Nanobody substitutions against photosystem I assembly protein Ycf3

The target was photosystem I assembly protein Ycf3 from Mesangiospermae, possibly a single domain of it: MPRSRINANFIDKTSSIVANILLRIIPTTSGEKKAFTYYRDGTTYSDRGEQAILQGDSEIAEAWFDQAAEYWKQAIALSPGNYIEAHNWLKITRRFE

The starting nanobody, numbered sequentially along its chain like the target, was: QVQLVESGGGLVQAGDSLRLSCAASGRISSLVPMGWFRQAPGKERERVASINSRGDYTDYADSVKGRFTISRDNAKRTLYLQMNTLKPEDTAVYYCAAADIRRGRYWGQGTQVTVSS

Modelled complex:
């Protein structure tokens, strides 16, 4: 099961319960905890970029997307094979190099 | 290639509610940010509400906060705007927008909302 699908459902009513369980189960002593923090930060910056693009502020959107990409690259580096949706986003946007 | 079609507009009285829908079709991912904009006669088009691709982050213009609610159903590829406590100043053509991060914004044709006092 791709971790990005779990993350994509994070806000709907049933995924809130699942997210709480995952936060308690996810290992706490490794780079996986740090990787999730980077992933969450990447999501925050991506959300800002999406809002900027809807406003027509493409330069601002690019800056936010560049920031999201840096955080997602860190998450993937710390936990290879995880965060499939972030990996695909980086490929589609040509930011994965 | 991408088509956005709004519906649900009409003539209502102040204090009434309306629900707008926007059906997305074509080569658009259900994972794109979307929003509602409006344009009153003689005014520039303004953002009303926006929602991220996942549906878990929303933003509203100050003039509609607490009265309007944006939502989406990604399985149906549909965007919604619940408009409560409508005022004459909400009268406008309402446009659905979607934005591809590489290709820019797409617009629907608009749906007229008219609020009489």
């Amino acid at each position: 099961m791709p971790r990005s699908r779990i993350n994509a459902n994070f806000i709907d009513k049933t995924s809130s319960i699942v997210a709480n369980i995952l936060l308690r189960i996810i290992p706490t002593t490794s780079g996986e905890k740090k990787a999730f923090t980077y992933y969450r930060d990447g999501t925050t910056y991506s959300d800002r970029g999406e809002q900027a693009i809807l406003q027509g502020d493409s330069e601002i959107a690019e800056a936010w997307f560049d920031q999201a990409a840096e955080y997602w690259k860190q998450a993937i580096a710390l936990s290879p094979g995880n965060y499939i949706e972030a990996h695909n986003w980086l490929k589609i946007t040509r930011r994965f190099e | 290639q991408v088509q956005l079609v709004e519906s649900g507009g009409g003539l209502v009285q102040a204090g009434d509610s309306l629900r707008l829908s926007c059906a997305a079709s074509g080569r658009i991912s259900s994972l794109v940010p979307m929003g509602w904009f409006r344009q009153a006669p003689g005014k520039e088009r303004e953002r009303v509400a926006s929602i991220n691709s996942r549906g878990d982050y929303t933003d509203y213009a100050d003039s509609v906060k607490g009265r309007f609610t944006i939502s989406r159903d990604n399985a149906k590829r549909t965007l919604y705007l619940q408009m409560n406590t409508l005022k004459p100043e909400d009268t406008a053509v309402y446009y659905c927008a979607a934005a591809d991060i590489r290709r820019g914004r797409y617009w629907g044709q608009g749906t007229q909302v008219t609020v009489s006092s």

All structures and effects on binding described here were computed, and none has been tested by experiment.

Step 1. For binding to the target, A97Y was predicted to be harmful. Ala97, in the binder's CDR3, had only grazed the target's Leu54, and with tyrosine there the complex could not be modeled reliably. The small gap beside that leucine probably had no room for an aromatic ring. The starting design remained the running best.

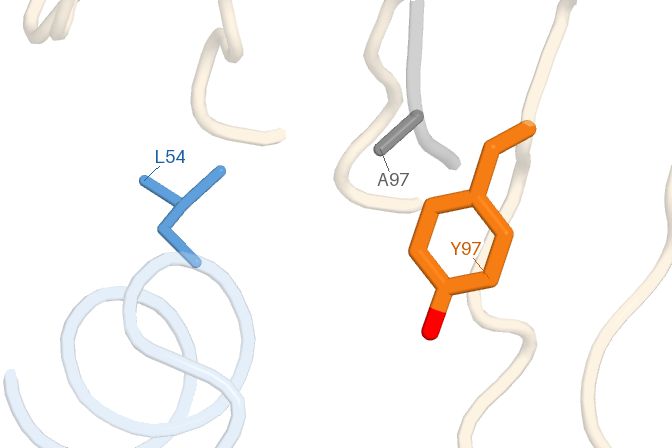
A97Y beside the target's Leu54, with the old side chain gray, the new one orange and target residues blue. These views use one predicted model apiece and draw its polar contacts as dashes; the description keeps to bonds found in a majority of the models.

Step 2. Once G35L and R102Y were in the sequence, predicted affinity was lower. The binder's Gly35, in CDR1, had lightly touched the target's Leu54. Arg102, in CDR3, had hydrogen-bonded to the backbone of the target's Ile92, despite the like charge of the target's Arg94 nearby. The variant's placement was uncertain, and either crowding or the loss of arginine could have been responsible. Both substitutions were dropped.

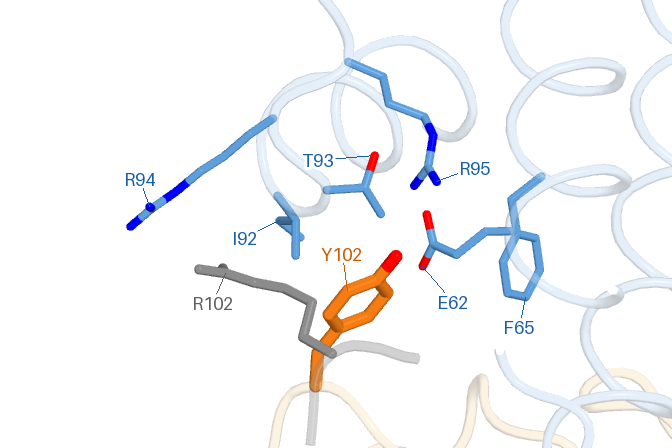
R102Y laid onto the earlier design's pose, with target residues including Ile92, Arg94 and Arg95.

Step 3. Against the target, the A99Y form was predicted to perform worse than the running best. The methyl group of Ala99, in CDR3, had rested on the target's Ile53 and Leu54. Tyrosine left no dependable binding arrangement, which suggested that this hydrophobic patch fitted too closely to accept a ring. Alanine stayed.

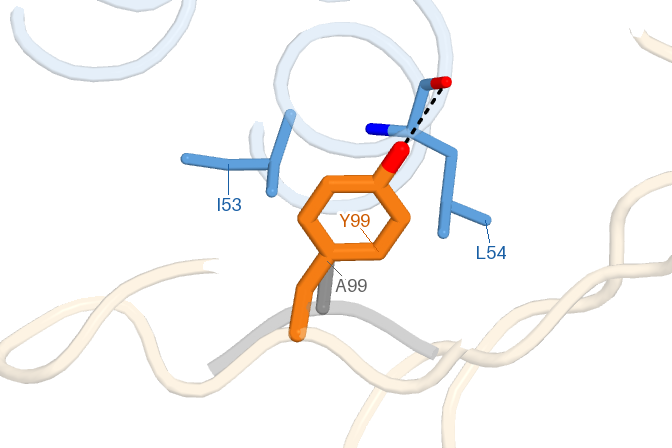
A99Y with the target's Ile53 and Leu54.

Step 4. For binding to the target, D56G was computed to be beneficial. Neither aspartate nor glycine at this CDR2 position made a lasting contact with the target, so the contacts did not explain the gain. Removing a negative charge near an acidic surface may have helped, or glycine may have eased the turn of the loop. This design became the running best.

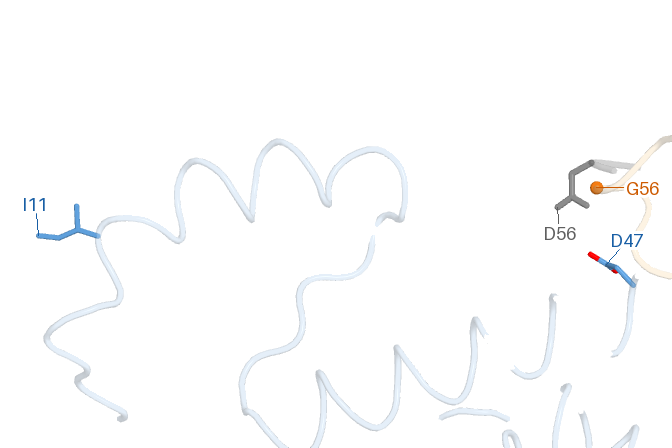
D56G with the target's Ile11 and Asp47.

Step 5. Once I51Y and N52K were in CDR2, affinity was expected to be far lower. The binder's Ile51 had just brushed the target's Leu54, while Asn52 had hydrogen-bonded to the target's Asp47. Lysine might seem a natural partner for aspartate, but the pair gave no trustworthy complex. The lysine may have been too long, or the tyrosine too bulky for the base of the loop. Neither was kept.

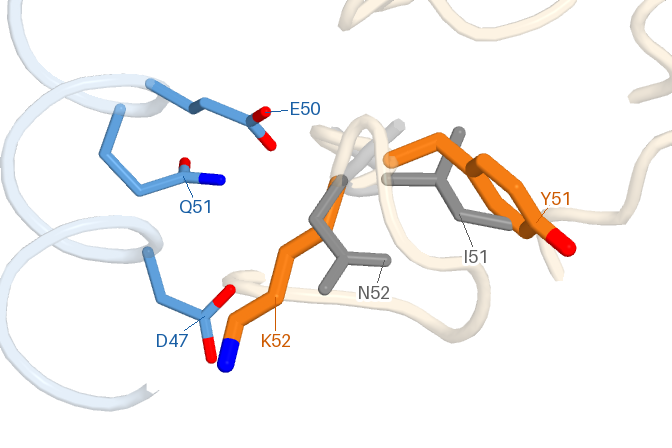
N52K and I51Y laid onto the earlier design's pose, with the target's Asp47, Glu50 and Gln51.

Step 6. Against the target, the R105Y form performed far worse than the running best in the prediction. Arg105, in CDR3, had lain against the target's Leu54 and hydrogen-bonded to the backbone of both Leu54 and Gln55. With tyrosine, the binder had no well-defined position. Arginine can offer several hydrogen bonds to the exposed carbonyls at a helix end, which a rigid ring probably could not match. Arginine was retained.

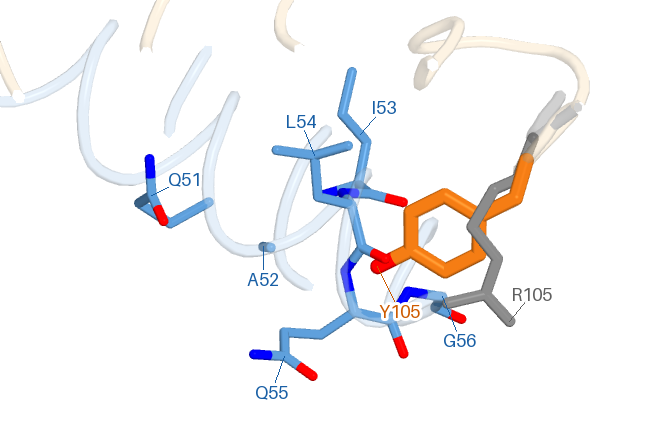
R105Y laid onto the earlier design's pose, with the target's stretch from Gln51 to Gly56.

Step 7. For binding to the target, S29D was predicted to be essentially inconsequential. Neither side chain at this CDR1 position kept in touch with the target. Elsewhere, the binder's Arg47 gained packing on the target's Gln55, and the binder's Arg54 lost a salt bridge to the target's Glu85. These shifts may have offset each other, and the running best stood.

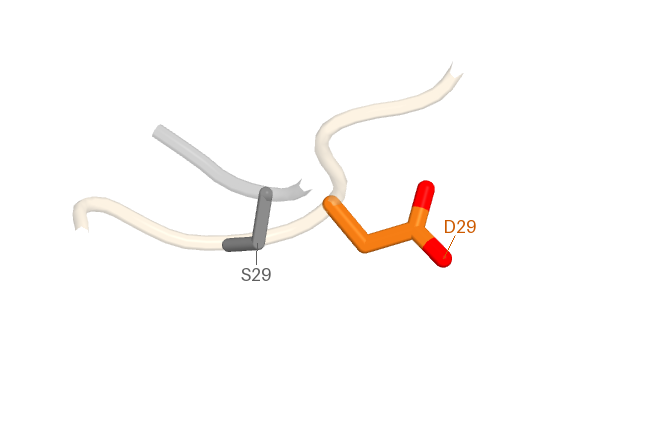
S29D, with no target residue close enough to be drawn.

Step 8. Once P33L was in the sequence, computed affinity was far lower. Pro33, in CDR1, had nestled against the target's Glu50, Ile53 and Leu54. Leucine is also hydrophobic, yet it yielded no credible complex. The site seemed to depend on proline's compact ring, and perhaps on its restraint of the backbone, so proline stayed.

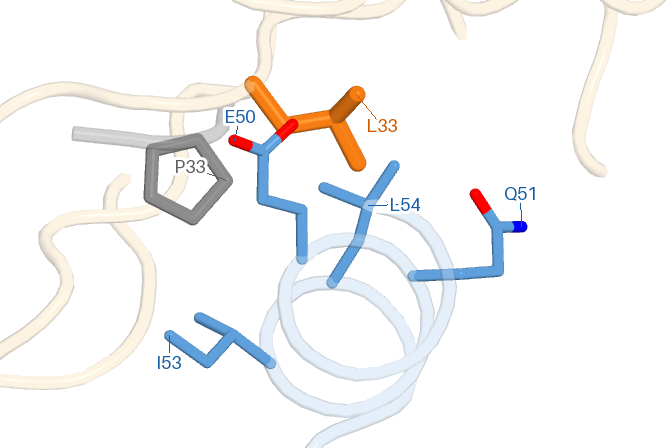
P33L with the target's Glu50, Gln51, Ile53 and Leu54.

Step 9. Against the target, the form carrying G35P, S50A, D59N and I101R was predicted to perform far worse than the running best. In the binder, Gly35 had grazed the target's Leu54, and Ser50, in CDR2, had hydrogen-bonded to the target's Gln51. Asp59, also in CDR2, had no regular partner, while Ile101, in CDR3, had leaned on the target's Phe65. The variant could not be placed with confidence. A missing hydroxyl, a constrained backbone and a long, charged side chain were all plausible causes, and all four substitutions were discarded.

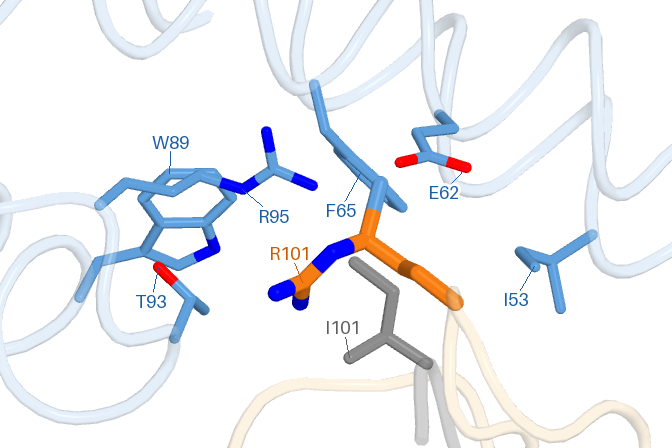
I101R with target residues including Glu62, Phe65, Trp89 and Arg95.

Step 10. For binding to the target, the combination of P33S, S53K, A97W and R105W was modeled as very harmful. It replaced the binder's Pro33, Ala97 and Arg105, all around the target's Leu54, along with Ser53 in CDR2, which had held the target's Glu50 through backbone and side-chain hydrogen bonds. No reliable complex emerged. This agreed with steps 1, 6 and 8, although no single substitution could be blamed. None was carried forward.

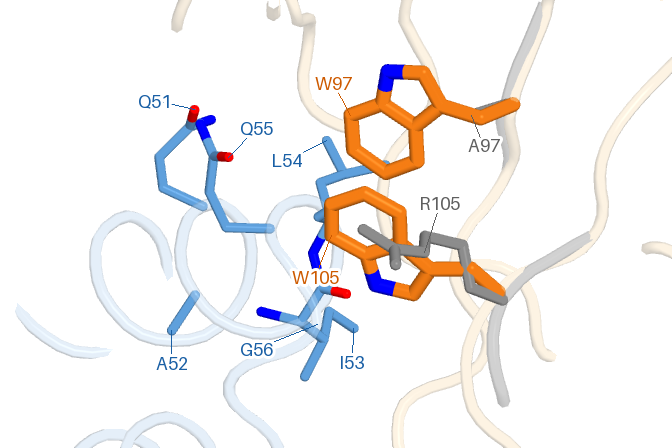
R105W and A97W laid onto the earlier design's pose, with the target's Gln51 through Gly56.

Step 11. Once S29D, S30T, D59E and I101S were in the sequence, predicted affinity was higher. Three binder positions without steady contacts now reached the target. In CDR1, Thr30 packed against the target's Ile92 and Asp29 brushed it, while in CDR2 the longer Glu59 reached the target's Gln51. Ser101 gave up isoleucine's packing on the target's Phe65 and only skimmed its Ile53 and Glu62. The binder's Asn52 also gained packing on the target's Asp47. The broader footprint may have explained the gain, but the credit could not be divided, and S29D alone had made little difference. All four entered the running best.

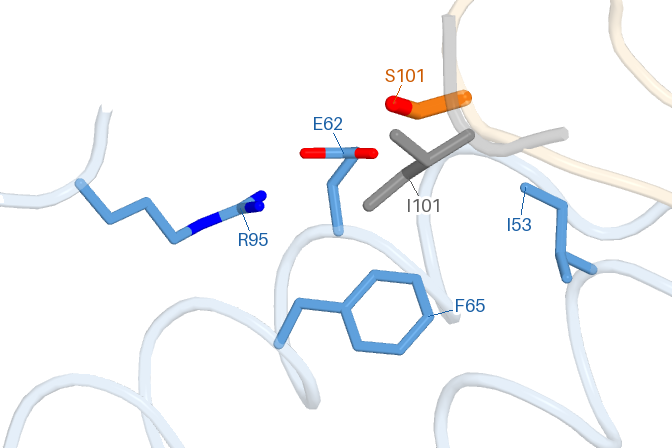
I101S with the target's Ile53, Glu62, Phe65 and Arg95.

Step 12. Against the target, the D100F form was computed to perform far better than the running best. Like the aspartate before it, this CDR3 phenylalanine made only glancing contact with the target's Ile53, so the benefit was probably indirect. The binder's Asp29 now packed on the target's Ile92, Thr30 reached the target's Trp89, and Ser101 hydrogen-bonded to the target's Glu62. In exchange, the binder's Asn52 and Tyr57 lost packing on the target's Asp47, and Arg105 lost its bond to the backbone of the target's Gln55. The ring may have settled the loops, and losing a negative charge may have suited the acidic target. Phe100 was carried forward.

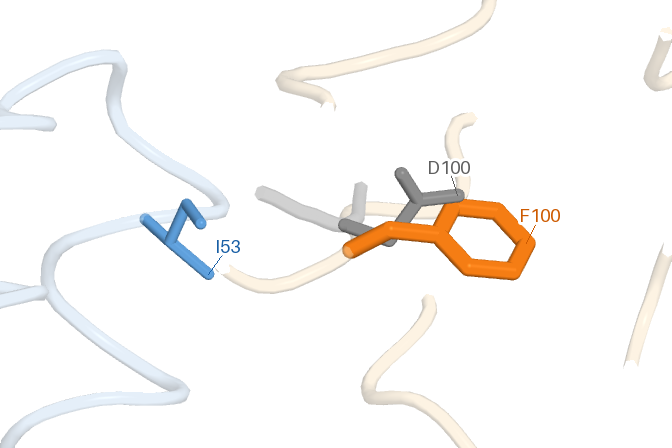
D100F beside the target's Ile53.

Step 13. For binding to the target, L31N with E59D was predicted to make little difference. The binder's position 31, in CDR1, had no persistent contact either way, and the shorter Asp59 no longer reached the target's Gln51. The binder's Thr30 also lost packing on the target's Trp89, as did Pro33 on the target's Leu54. Either these contacts mattered little or something compensated for them. The running best was unchanged.

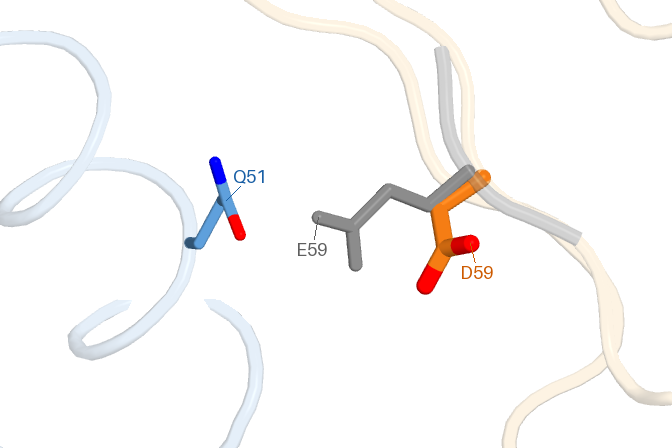
E59D beside the target's Gln51.

Step 14. Once L31N and V32Y were in CDR1, affinity was expected to be higher. Asn31 lightly touched the target's Trp89, whereas Tyr32, like the valine it replaced, made no steady contact. The binder's Arg105 regained its bond to the backbone of the target's Gln55 but lost packing on the target's Gly56, and Arg102 stopped packing on the target's Arg95. These small shifts did not clearly explain the gain, which may have come from the shape of the loop. Neither substitution was tested alone, and both joined the running best.

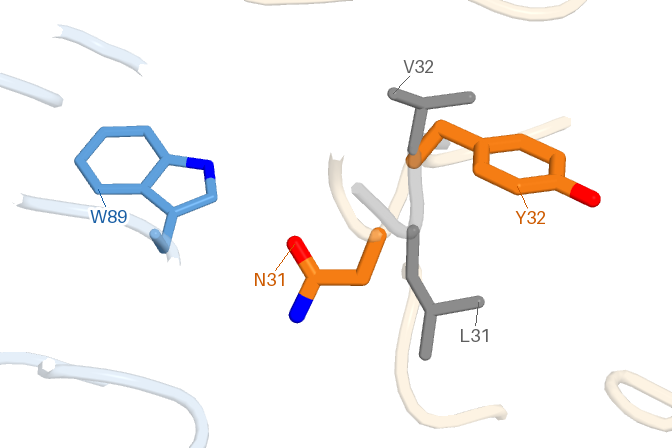
L31N and V32Y with the target's Trp89.

Step 15. Against the target, the I51V form was modeled as roughly on a par with the running best. Both side chains at this CDR2 position only brushed the target's Gln51 and Leu54. Valine keeps isoleucine's branched, hydrophobic character, and the missing carbon apparently contributed little. Isoleucine stayed.

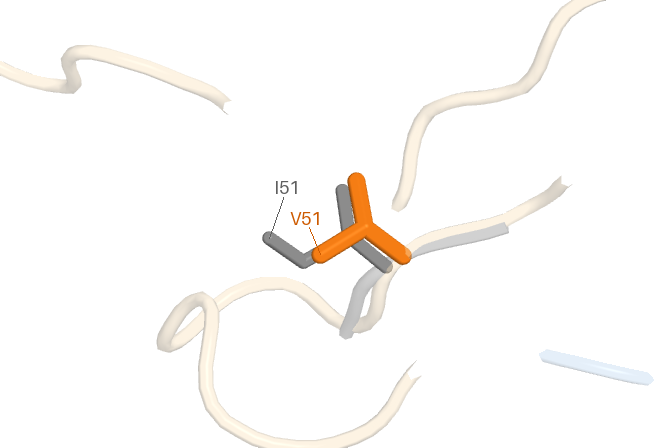
I51V, with no target residue near enough to be drawn.

Step 16. For binding to the target, R102S was predicted to be very harmful. By then the binder's Arg102 formed a salt bridge with the target's Asp66, bonded through its own backbone to the target's Glu62, and hydrogen-bonded to the backbone of the target's Thr93. Serine kept none of these. The binder's Asp29, Thr30 and Ser101 also lost their respective contacts with the target's Ile92, Trp89 and Glu62. New packing of the binder's Tyr57 and Arg105 on the target's Asp47 and Gly56 did not compensate. Arginine appeared to anchor this side of the interface, despite the like charge of the target's Arg95, and it was kept.

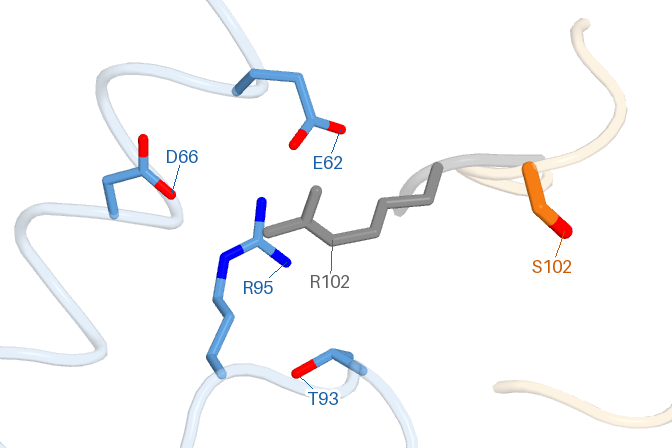
R102S with the target's Glu62, Asp66, Thr93 and Arg95.

Step 17. Once S101I was in the sequence, computed affinity was lower. The binder's Ser101 had come to hydrogen-bond with the target's Glu62 and Arg95 while resting against its Phe65. Isoleucine packed on the target's Phe65 and Trp89 but could form neither side-chain bond. The binder's Pro33, Phe37 and Arg105 gained packing, but Asp29 and Thr30 lost theirs on the target's Ile92 and Trp89, and Arg102 lost its backbone bond to the target's Glu62. In this setting a small hydroxyl seemed worth more than added hydrophobic surface, and serine stayed.

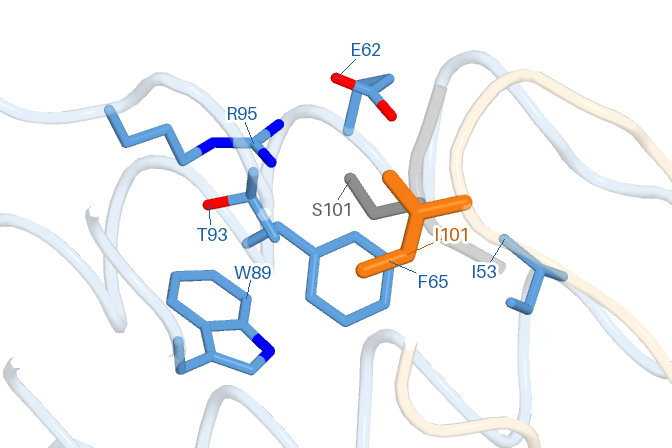
S101I with target residues including Glu62, Phe65, Trp89 and Arg95.

The best design overall came from step 14 and carried S29D, S30T, L31N, V32Y, D56G, D59E, D100F and I101S. It had a confidently modeled interface and was predicted to bind far better than the starting nanobody: QVQLVESGGGLVQAGDSLRLSCAASGRIDTNYPMGWFRQAPGKERERVASINSRGGYTEYADSVKGRFTISRDNAKRTLYLQMNTLKPEDTAVYYCAAAFSRRGRYWGQGTQVTVSS

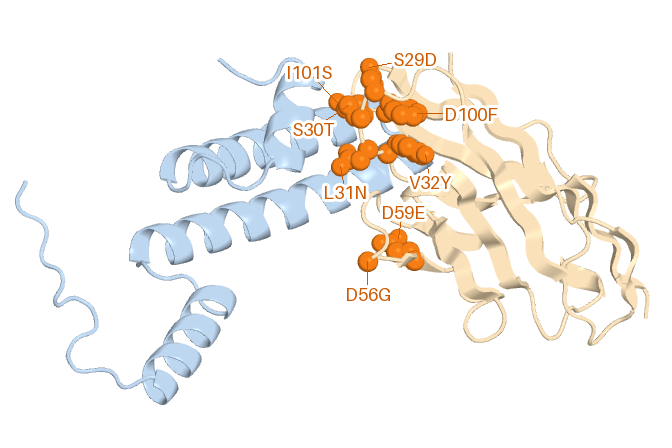
The whole final complex, with the target pale blue, the binder pale orange and side chains that differ from the start as orange spheres.

Taken together, the predictions favored compact binder side chains around the target's Ile53 and Leu54, namely Pro33, Ala97 and Ala99, with Arg105 bonding to the backbone at the end of that helix. They supported keeping the binder's short polar residues Ser50, Asn52 and Ser53 opposite the target's Gln51, Asp47 and Glu50, although these were only ever changed in combinations. On the other side of the site, they favored the binder's Arg102 for the target's Asp66 and Thr93, and a small hydroxyl at binder position 101 between the target's Glu62 and Arg95. Thr30 extended the binder's contact to the target's Trp89 and Ile92, as part of a favorable group of substitutions.

The predictions also preferred glycine at binder position 56 and phenylalanine at 100 over aspartate, even with little or no direct contact. They argued against enlarging the side chains that face the target's Leu54, replacing the binder's Arg102 or Arg105, and trading the hydrogen bonds of its Ser101 for hydrophobic bulk.